User: How can a binder grip a surface where oily and aromatic side chains lie among charged ones that prefer water? My target is an NlpE N-terminal domain-containing protein from Moheibacter.

Target: MKILYFMLLLSSISFAQKQISLEEIPQNFDKKVTICDKIYGSYIIKSNGMTLLNVGKSYPDNPLTLAIFEKDLKNFSYIPADFLPEKSFCVTGKLILYKDKPEIILKSEKDIQIIENSQK

Starting nanobody: QVQLVESGGGLVQAGDSLRLSCAASGRSISDDNIGWFRQALGKEREFVAVITGGKGRTYYTDSVKGRFTISRDNAKNTVYLQMNSLKPEDTAVYYCARLEYKRDFDKSETTKKYYWGQGTQVTVSS

A model of the two together, with the target as the first chain:
Amino acid sequence: MKILYFMLLLSSISFAQKQISLEEIPQNFDKKVTICDKIYGSYIIKSNGMTLLNVGKSYPDNPLTLAIFEKDLKNFSYIPADFLPEKSFCVTGKLILYKDKPEIILKSEKDIQIIENSQK
Amino acid sequence: QVQLVESGGGLVQAGDSLRLSCAASGRSISDDNIGWFRQALGKEREFVAVITGGKGRTYYTDSVKGRFTISRDNAKNTVYLQMNSLKPEDTAVYYCARLEYKRDFDKSETTKKYYWGQGTQVTVSS
């Protein structure tokens, strides 16, 4: 009883321990992180159908991009490029340096949590 | 195919400077992300610095910020790591690598591949 309960608590704690700010990105390449911030815009790449979401600032100065493969759009109950701009959010995923810019890839709606509030 | 060869390592005193070179042959690396990594005895290989292709953005691990500078000379097809104010804790084998991320649109995956050099030893005595 206590051992099973203790293991469930450890799982919950583990998800909360890796939150970083945008300024901490260079120390966390290739690590699974949680980042909370605001989405400022979106773009759909016509040649491959990828959805890009600009975090922290508008393109091209955004310090982070969220990317969604076209095949994974079915895993969202909304259209990310239309819905997510101007939302505050937290994302959990592997942080990579893709070409010139830090990026987290989303596989489904479960990877991103929308924060509904009026501040900051 | 690209081949990477590191040079410039050696034995130095604390406070000294060294410049490591990562020379590429086979093709141009001007559009590649090139990183420096290091492995101290008994430790895992760790990220030190990276310079991106194109715009040449640079990123550094915290312990080397302000002391190390990564740079690129496209005419020589070479990436450098200038290491100033060296400390005994900087003692390691230093590796350069070409970092490649490739998207698999059929599997919705991004994979990473490193193309490593052979390494060069840096030893900093107190």

Expert: It has to cover nonpolar patches while leaving polar groups a partner or access to water. The structures and binding outcomes here are computed predictions, not measurements. Each step is compared with the parent, the best binder so far.

User: Start with G to A at position 56 in CDR2, where glycine has no steady target contact. Does that strengthen, weaken or preserve binding?

Expert: Preserves it, by this estimate. Alanine finds no lasting contact either, and the parent stays.

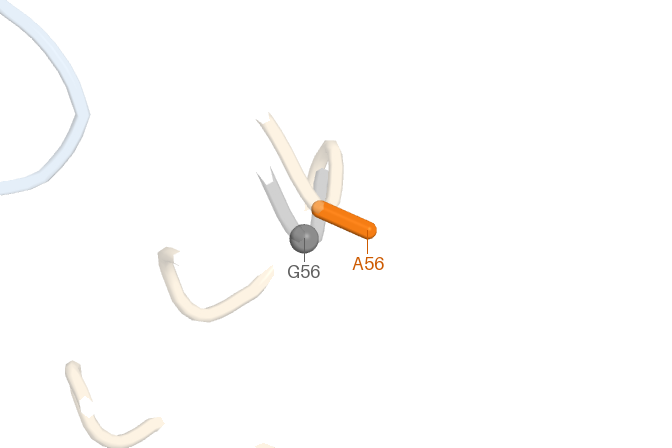
G to A at position 56, with the old residue gray and the new orange; target residues, blue in close-ups, are too distant to appear. Here and below, any dashes link polar atoms that lie close in one sampled model; some don't hold up in repeat predictions, and the text doesn't count them.

User: Next come R to K at position 57 in CDR2 and R to M at position 103 in CDR3. R57 pairs with target D100 near target K101; R103 pairs with target E103 and lies against M50, F69 and Y98. Would this variant outcompete the parent?

Expert: Yes, it is predicted to, and it becomes the parent. K57 keeps the salt bridge without the close like charge, while M103 covers the same largely nonpolar patch, uncharged. Either could help, although the bridges to target E103 and from binder K112 to target D30 disappear.

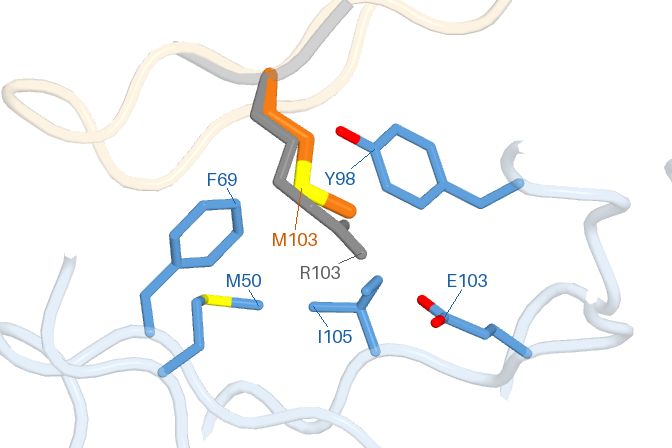
R to M at position 103, with target M50, F69, Y98 and E103.

User: K112 in CDR3 now only grazes target D30. Does K to R at position 112 loosen the hold?

Expert: Yes, the predicted hold is reduced, so lysine stays. R112 bridges to D30, but binder K57 loses its bridge and binder Y114 its packing against D30, perhaps a poor trade.

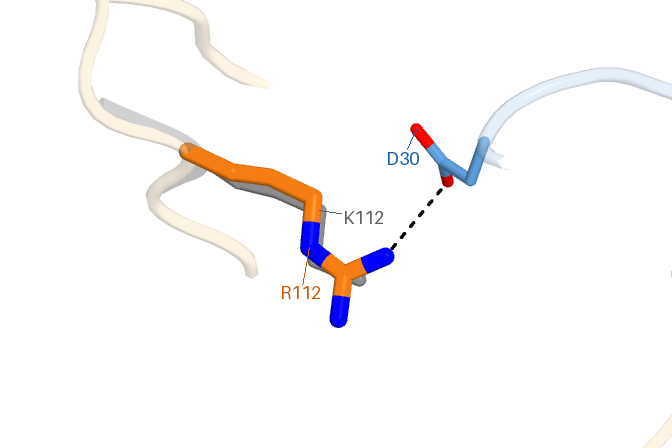
K to R at position 112, with target D30.

User: Y101 in CDR3 hydrogen-bonds to target D30 and rests against I96 and Y98. Your call on Y to S at position 101: keep, cut or indifferent?

Expert: Cut; predicted binding worsens sharply, and no reliable pose emerges. Serine is probably too short to reach those partners.

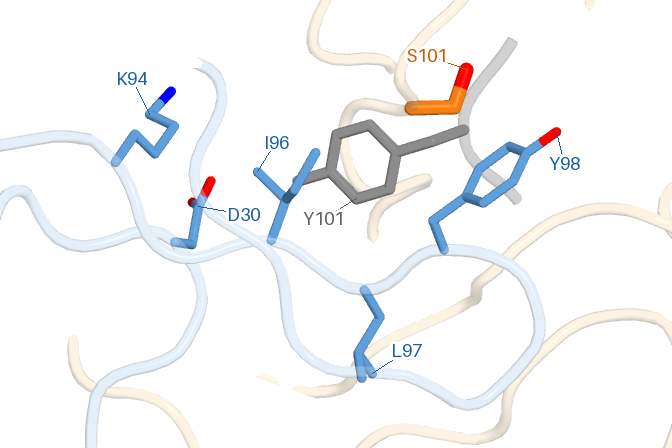
Y to S at position 101, with target D30, I96 and Y98.

User: F105 in CDR3 covers target N48, M50 and F69. Is F to S at position 105 enhancing, neutral or detrimental?

Expert: Strongly detrimental to predicted affinity, so F105 stays. The binder's placement becomes uncertain, plausibly because a small polar group cannot replace the ring's nonpolar surface.

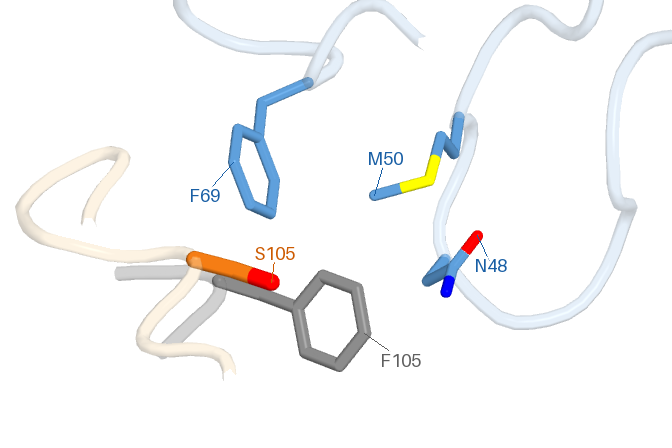
F to S at position 105, with target N48, M50 and F69.

User: In CDR3, M103 touches target M50, F69 and Y98, while S108 touches F69 and makes a backbone hydrogen bond to target K107. How do M to R at position 103 and S to G at position 108 affect the bound state?

Expert: The modelled bound state is destabilised, so the pair is dropped. R103 gains bonds to target Y98 and E103, and G108 keeps only the backbone bond. Polar links to target D100, Q27 and K71 vanish elsewhere, but this step alone cannot assign blame.

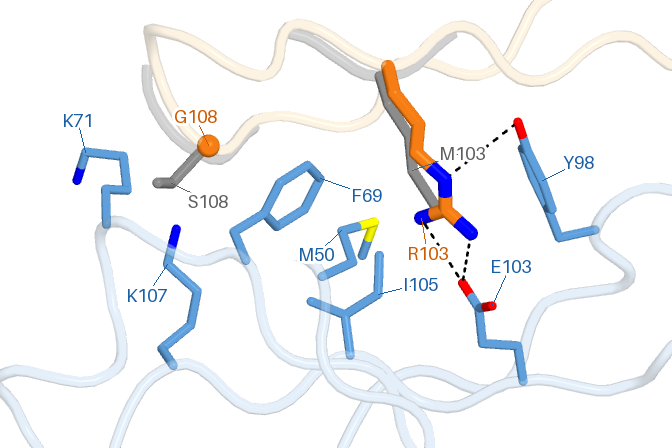
M to R at position 103 and S to G at position 108, with target F69, Y98, E103 and K107.

User: K57 forms a salt bridge with target D100. What is your estimate for K to Y at position 57?

Expert: Binding weakens greatly, by this estimate, leaving no dependable pose. The lost charge or the bulky ring could be responsible. Lysine stays.

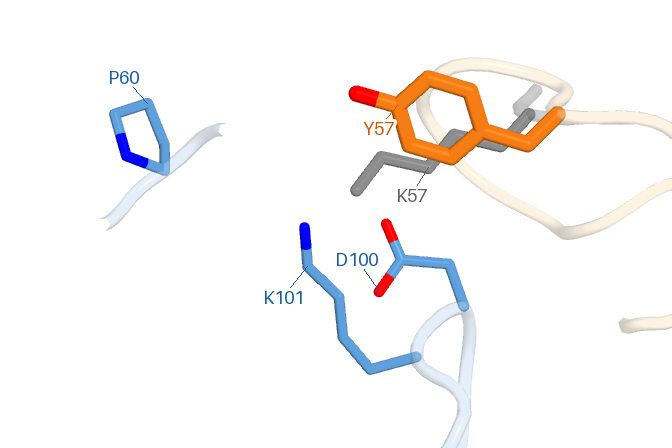
K to Y at position 57, with target P60, D100 and K101.

User: Take K to S at position 57 with Y to H at position 59. Besides that bridge, this involves the CDR2 tyrosine lying against target P26, F29 and P102. Would the variant outcompete the parent?

Expert: No, it is expected to lose badly, and cannot be placed with confidence. Losing a charge and shrinking a ring on a nonpolar patch may both matter.

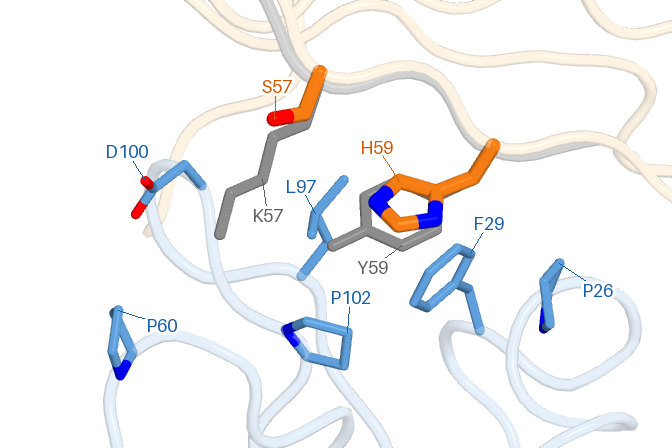
K to S at position 57 and Y to H at position 59, laid onto the parent's pose, with target P26, F29, D100 and P102.

User: S108 sits against target F69 and bonds to K107. Does S to F at position 108 reduce the hold?

Expert: Yes, the computed hold falls steeply, with no trustworthy pose, so the swap is dropped. There is probably no room for a ring where the loop approaches so closely.

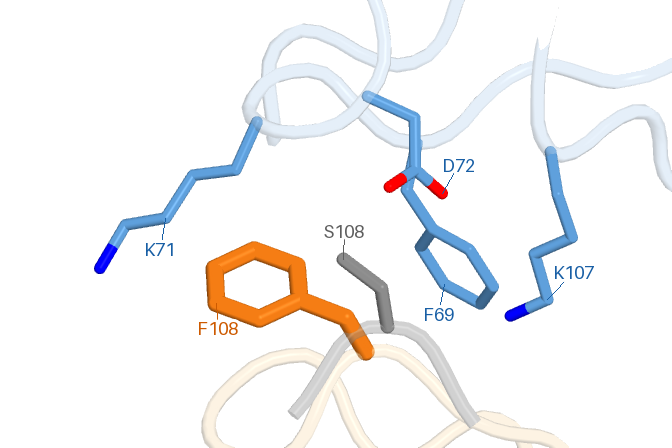
S to F at position 108, with target F69, K71, D72 and K107.

User: N33 in CDR1 hydrogen-bonds to the backbone of target K99. Keep, cut or indifferent on N to M at position 33?

Expert: Cut; predicted binding is far worse and the pose uncertain. Methionine lacks the amide that likely secures this contact.

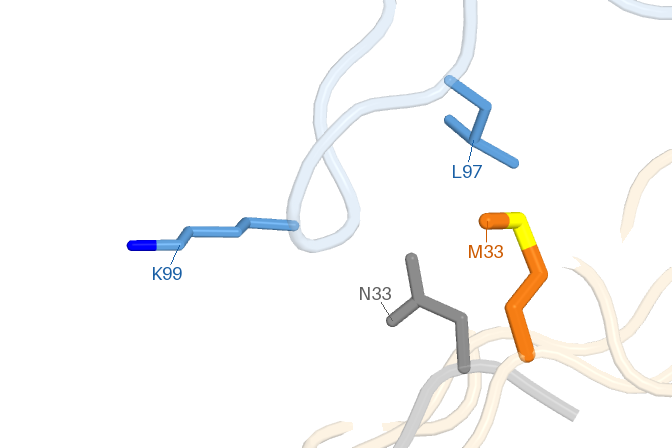
N to M at position 33, with target L97 and K99.

User: Classify S to G at position 108 alone, again replacing the serine that meets target F69 and K107: enhancing, neutral or detrimental?

Expert: Enhancing, as predicted, and this becomes the parent. G108 keeps the backbone bond but leaves F69. Binder K112 regains its bridge to target D30 and binder Y101 settles against D30, while some contacts with target M50, Y98 and K71 lapse. Glycine's flexibility may let the loop reseat.

The earlier losing pair differs only by R103, so methionine is favored there in this background, perhaps because it suits the nonpolar patch.

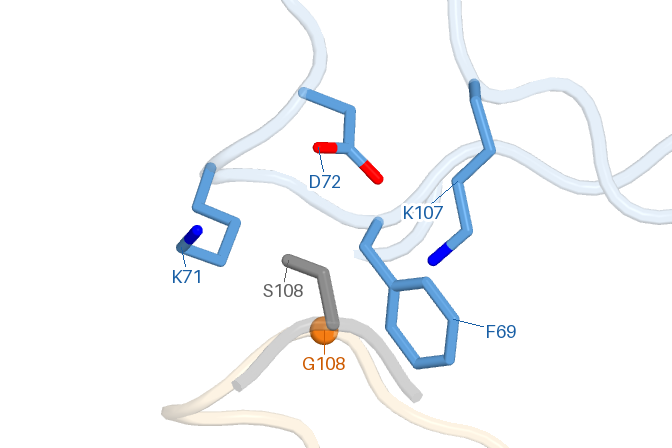
S to G at position 108, with target F69, K71, D72 and K107.

User: T52 in CDR2 touches target D100; Y101 now bonds to target D30 and touches I96. How do T to K at position 52 and Y to D at position 101 affect the bound state?

Expert: It is greatly destabilised in the prediction, with no convincing pose, so neither is kept. Aspartate may repel D30 and lysine may crowd its spot; their effects cannot be separated.

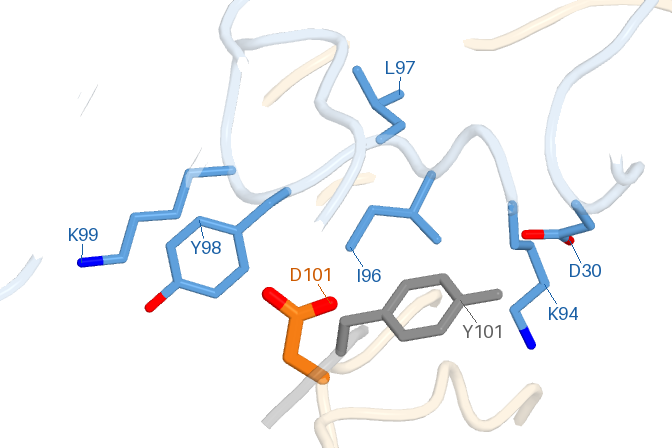
Y to D at position 101, laid onto the parent's pose, with target D30, I96 and Y98.

User: N33 bonds to the target's K99 backbone, and K57 now scarcely reaches target D100. Do N to V at position 33 and K to R at position 57 strengthen, weaken or preserve binding?

Expert: They weaken it greatly, by this estimate, and the pose is unresolved. Valine cannot supply the side-chain hydrogen bond, and the starting design docks with R57, so I suspect position 33, without proof.

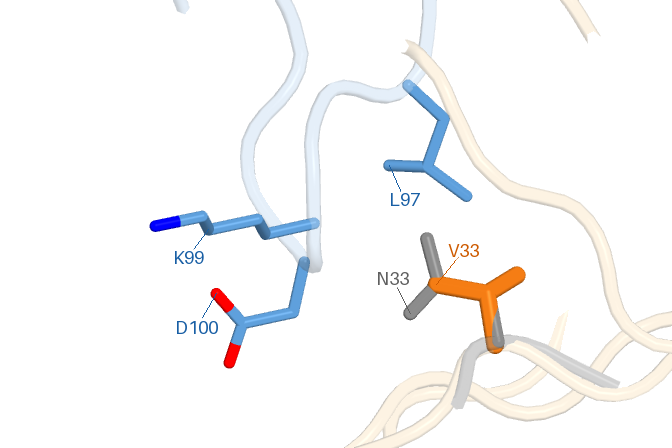
N to V at position 33, with target L97, K99 and D100.

User: What about N to T at position 33 with Y to F at position 101, replacing the hydrogen-bond partners of target K99 and D30? Would that outcompete the parent?

Expert: No, it is predicted to lose heavily, without a clear docking position. Threonine may fall short of K99, and phenylalanine has no hydroxyl for D30. Either could account for it.

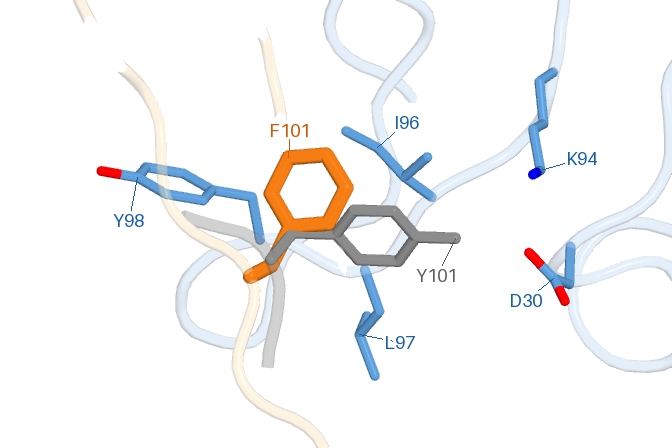
Y to F at position 101, with target D30, I96 and Y98.

User: Does Y to L at position 101, removing the ring beside target D30 and I96, loosen the hold?

Expert: Yes, the modelled hold is reduced, so tyrosine stays. Leucine touches target I96 and Y98, and binder T52 and K55 gain hydrogen bonds to target D100. Nonpolar bulk seems to do part of tyrosine's job, but the bond to D30 is gone.

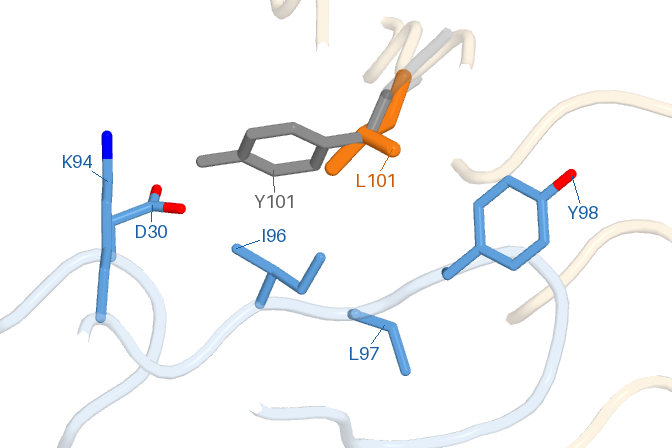
Y to L at position 101, with target D30, I96 and Y98.

User: Y114 in CDR3, like Y101, both touches and hydrogen-bonds to target D30. Your call on Y to L at position 101 with Y to K at position 114?

Expert: Cut; predicted binding worsens drastically, and no pose is credible. Leucine alone costs less, which implicates the swap at 114 in this background. A positive charge apparently cannot replace the remaining tyrosine at D30.

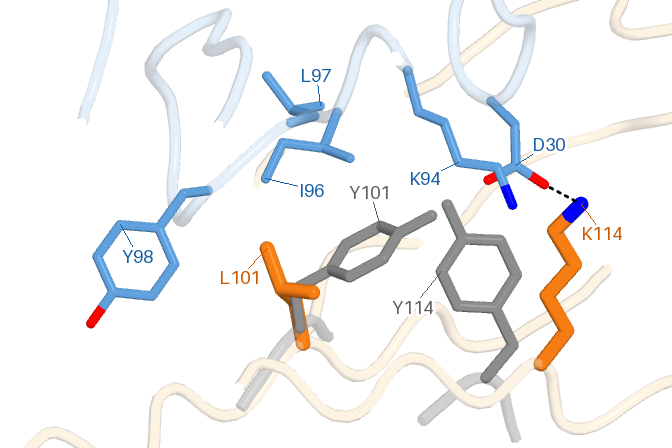
Y to L at position 101 and Y to K at position 114, with target D30, K94 and I96.

User: Which design comes out best, and what does this target want?

Expert: The best carries R to K at position 57, R to M at position 103 and S to G at position 108. It is predicted to bind far better than the start, with a confidently modelled interface.

Final sequence: QVQLVESGGGLVQAGDSLRLSCAASGRSISDDNIGWFRQALGKEREFVAVITGGKGKTYYTDSVKGRFTISRDNAKNTVYLQMNSLKPEDTAVYYCARLEYKMDFDKGETTKKYYWGQGTQVTVSS

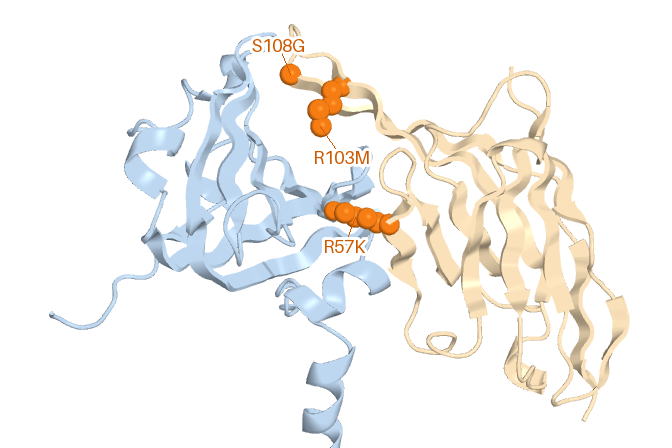
The final complex, with the target pale blue, the binder pale orange and side chains that differ from the start as orange spheres.

The predictions favor surrounding target D30 with binder tyrosines at 101 and 114 and lysine at 112. They favor nonpolar cover around target F69, from an aromatic ring at 105 and methionine at 103, with glycine at 108 where the backbone comes close. Binder N33 offers an amide to the target's K99 backbone, and binder F47 and Y59 cover target P26 and F29, though neither ring is tested alone. Lysine is favored over tyrosine at 57, although its faint final contact does not explain why.

The predictions argue against bulk at 108, against losing the amide at 33 or the rings at 101 and 105, and against arginine at 103 or 112, where a new salt bridge comes with weaker modelled binding overall.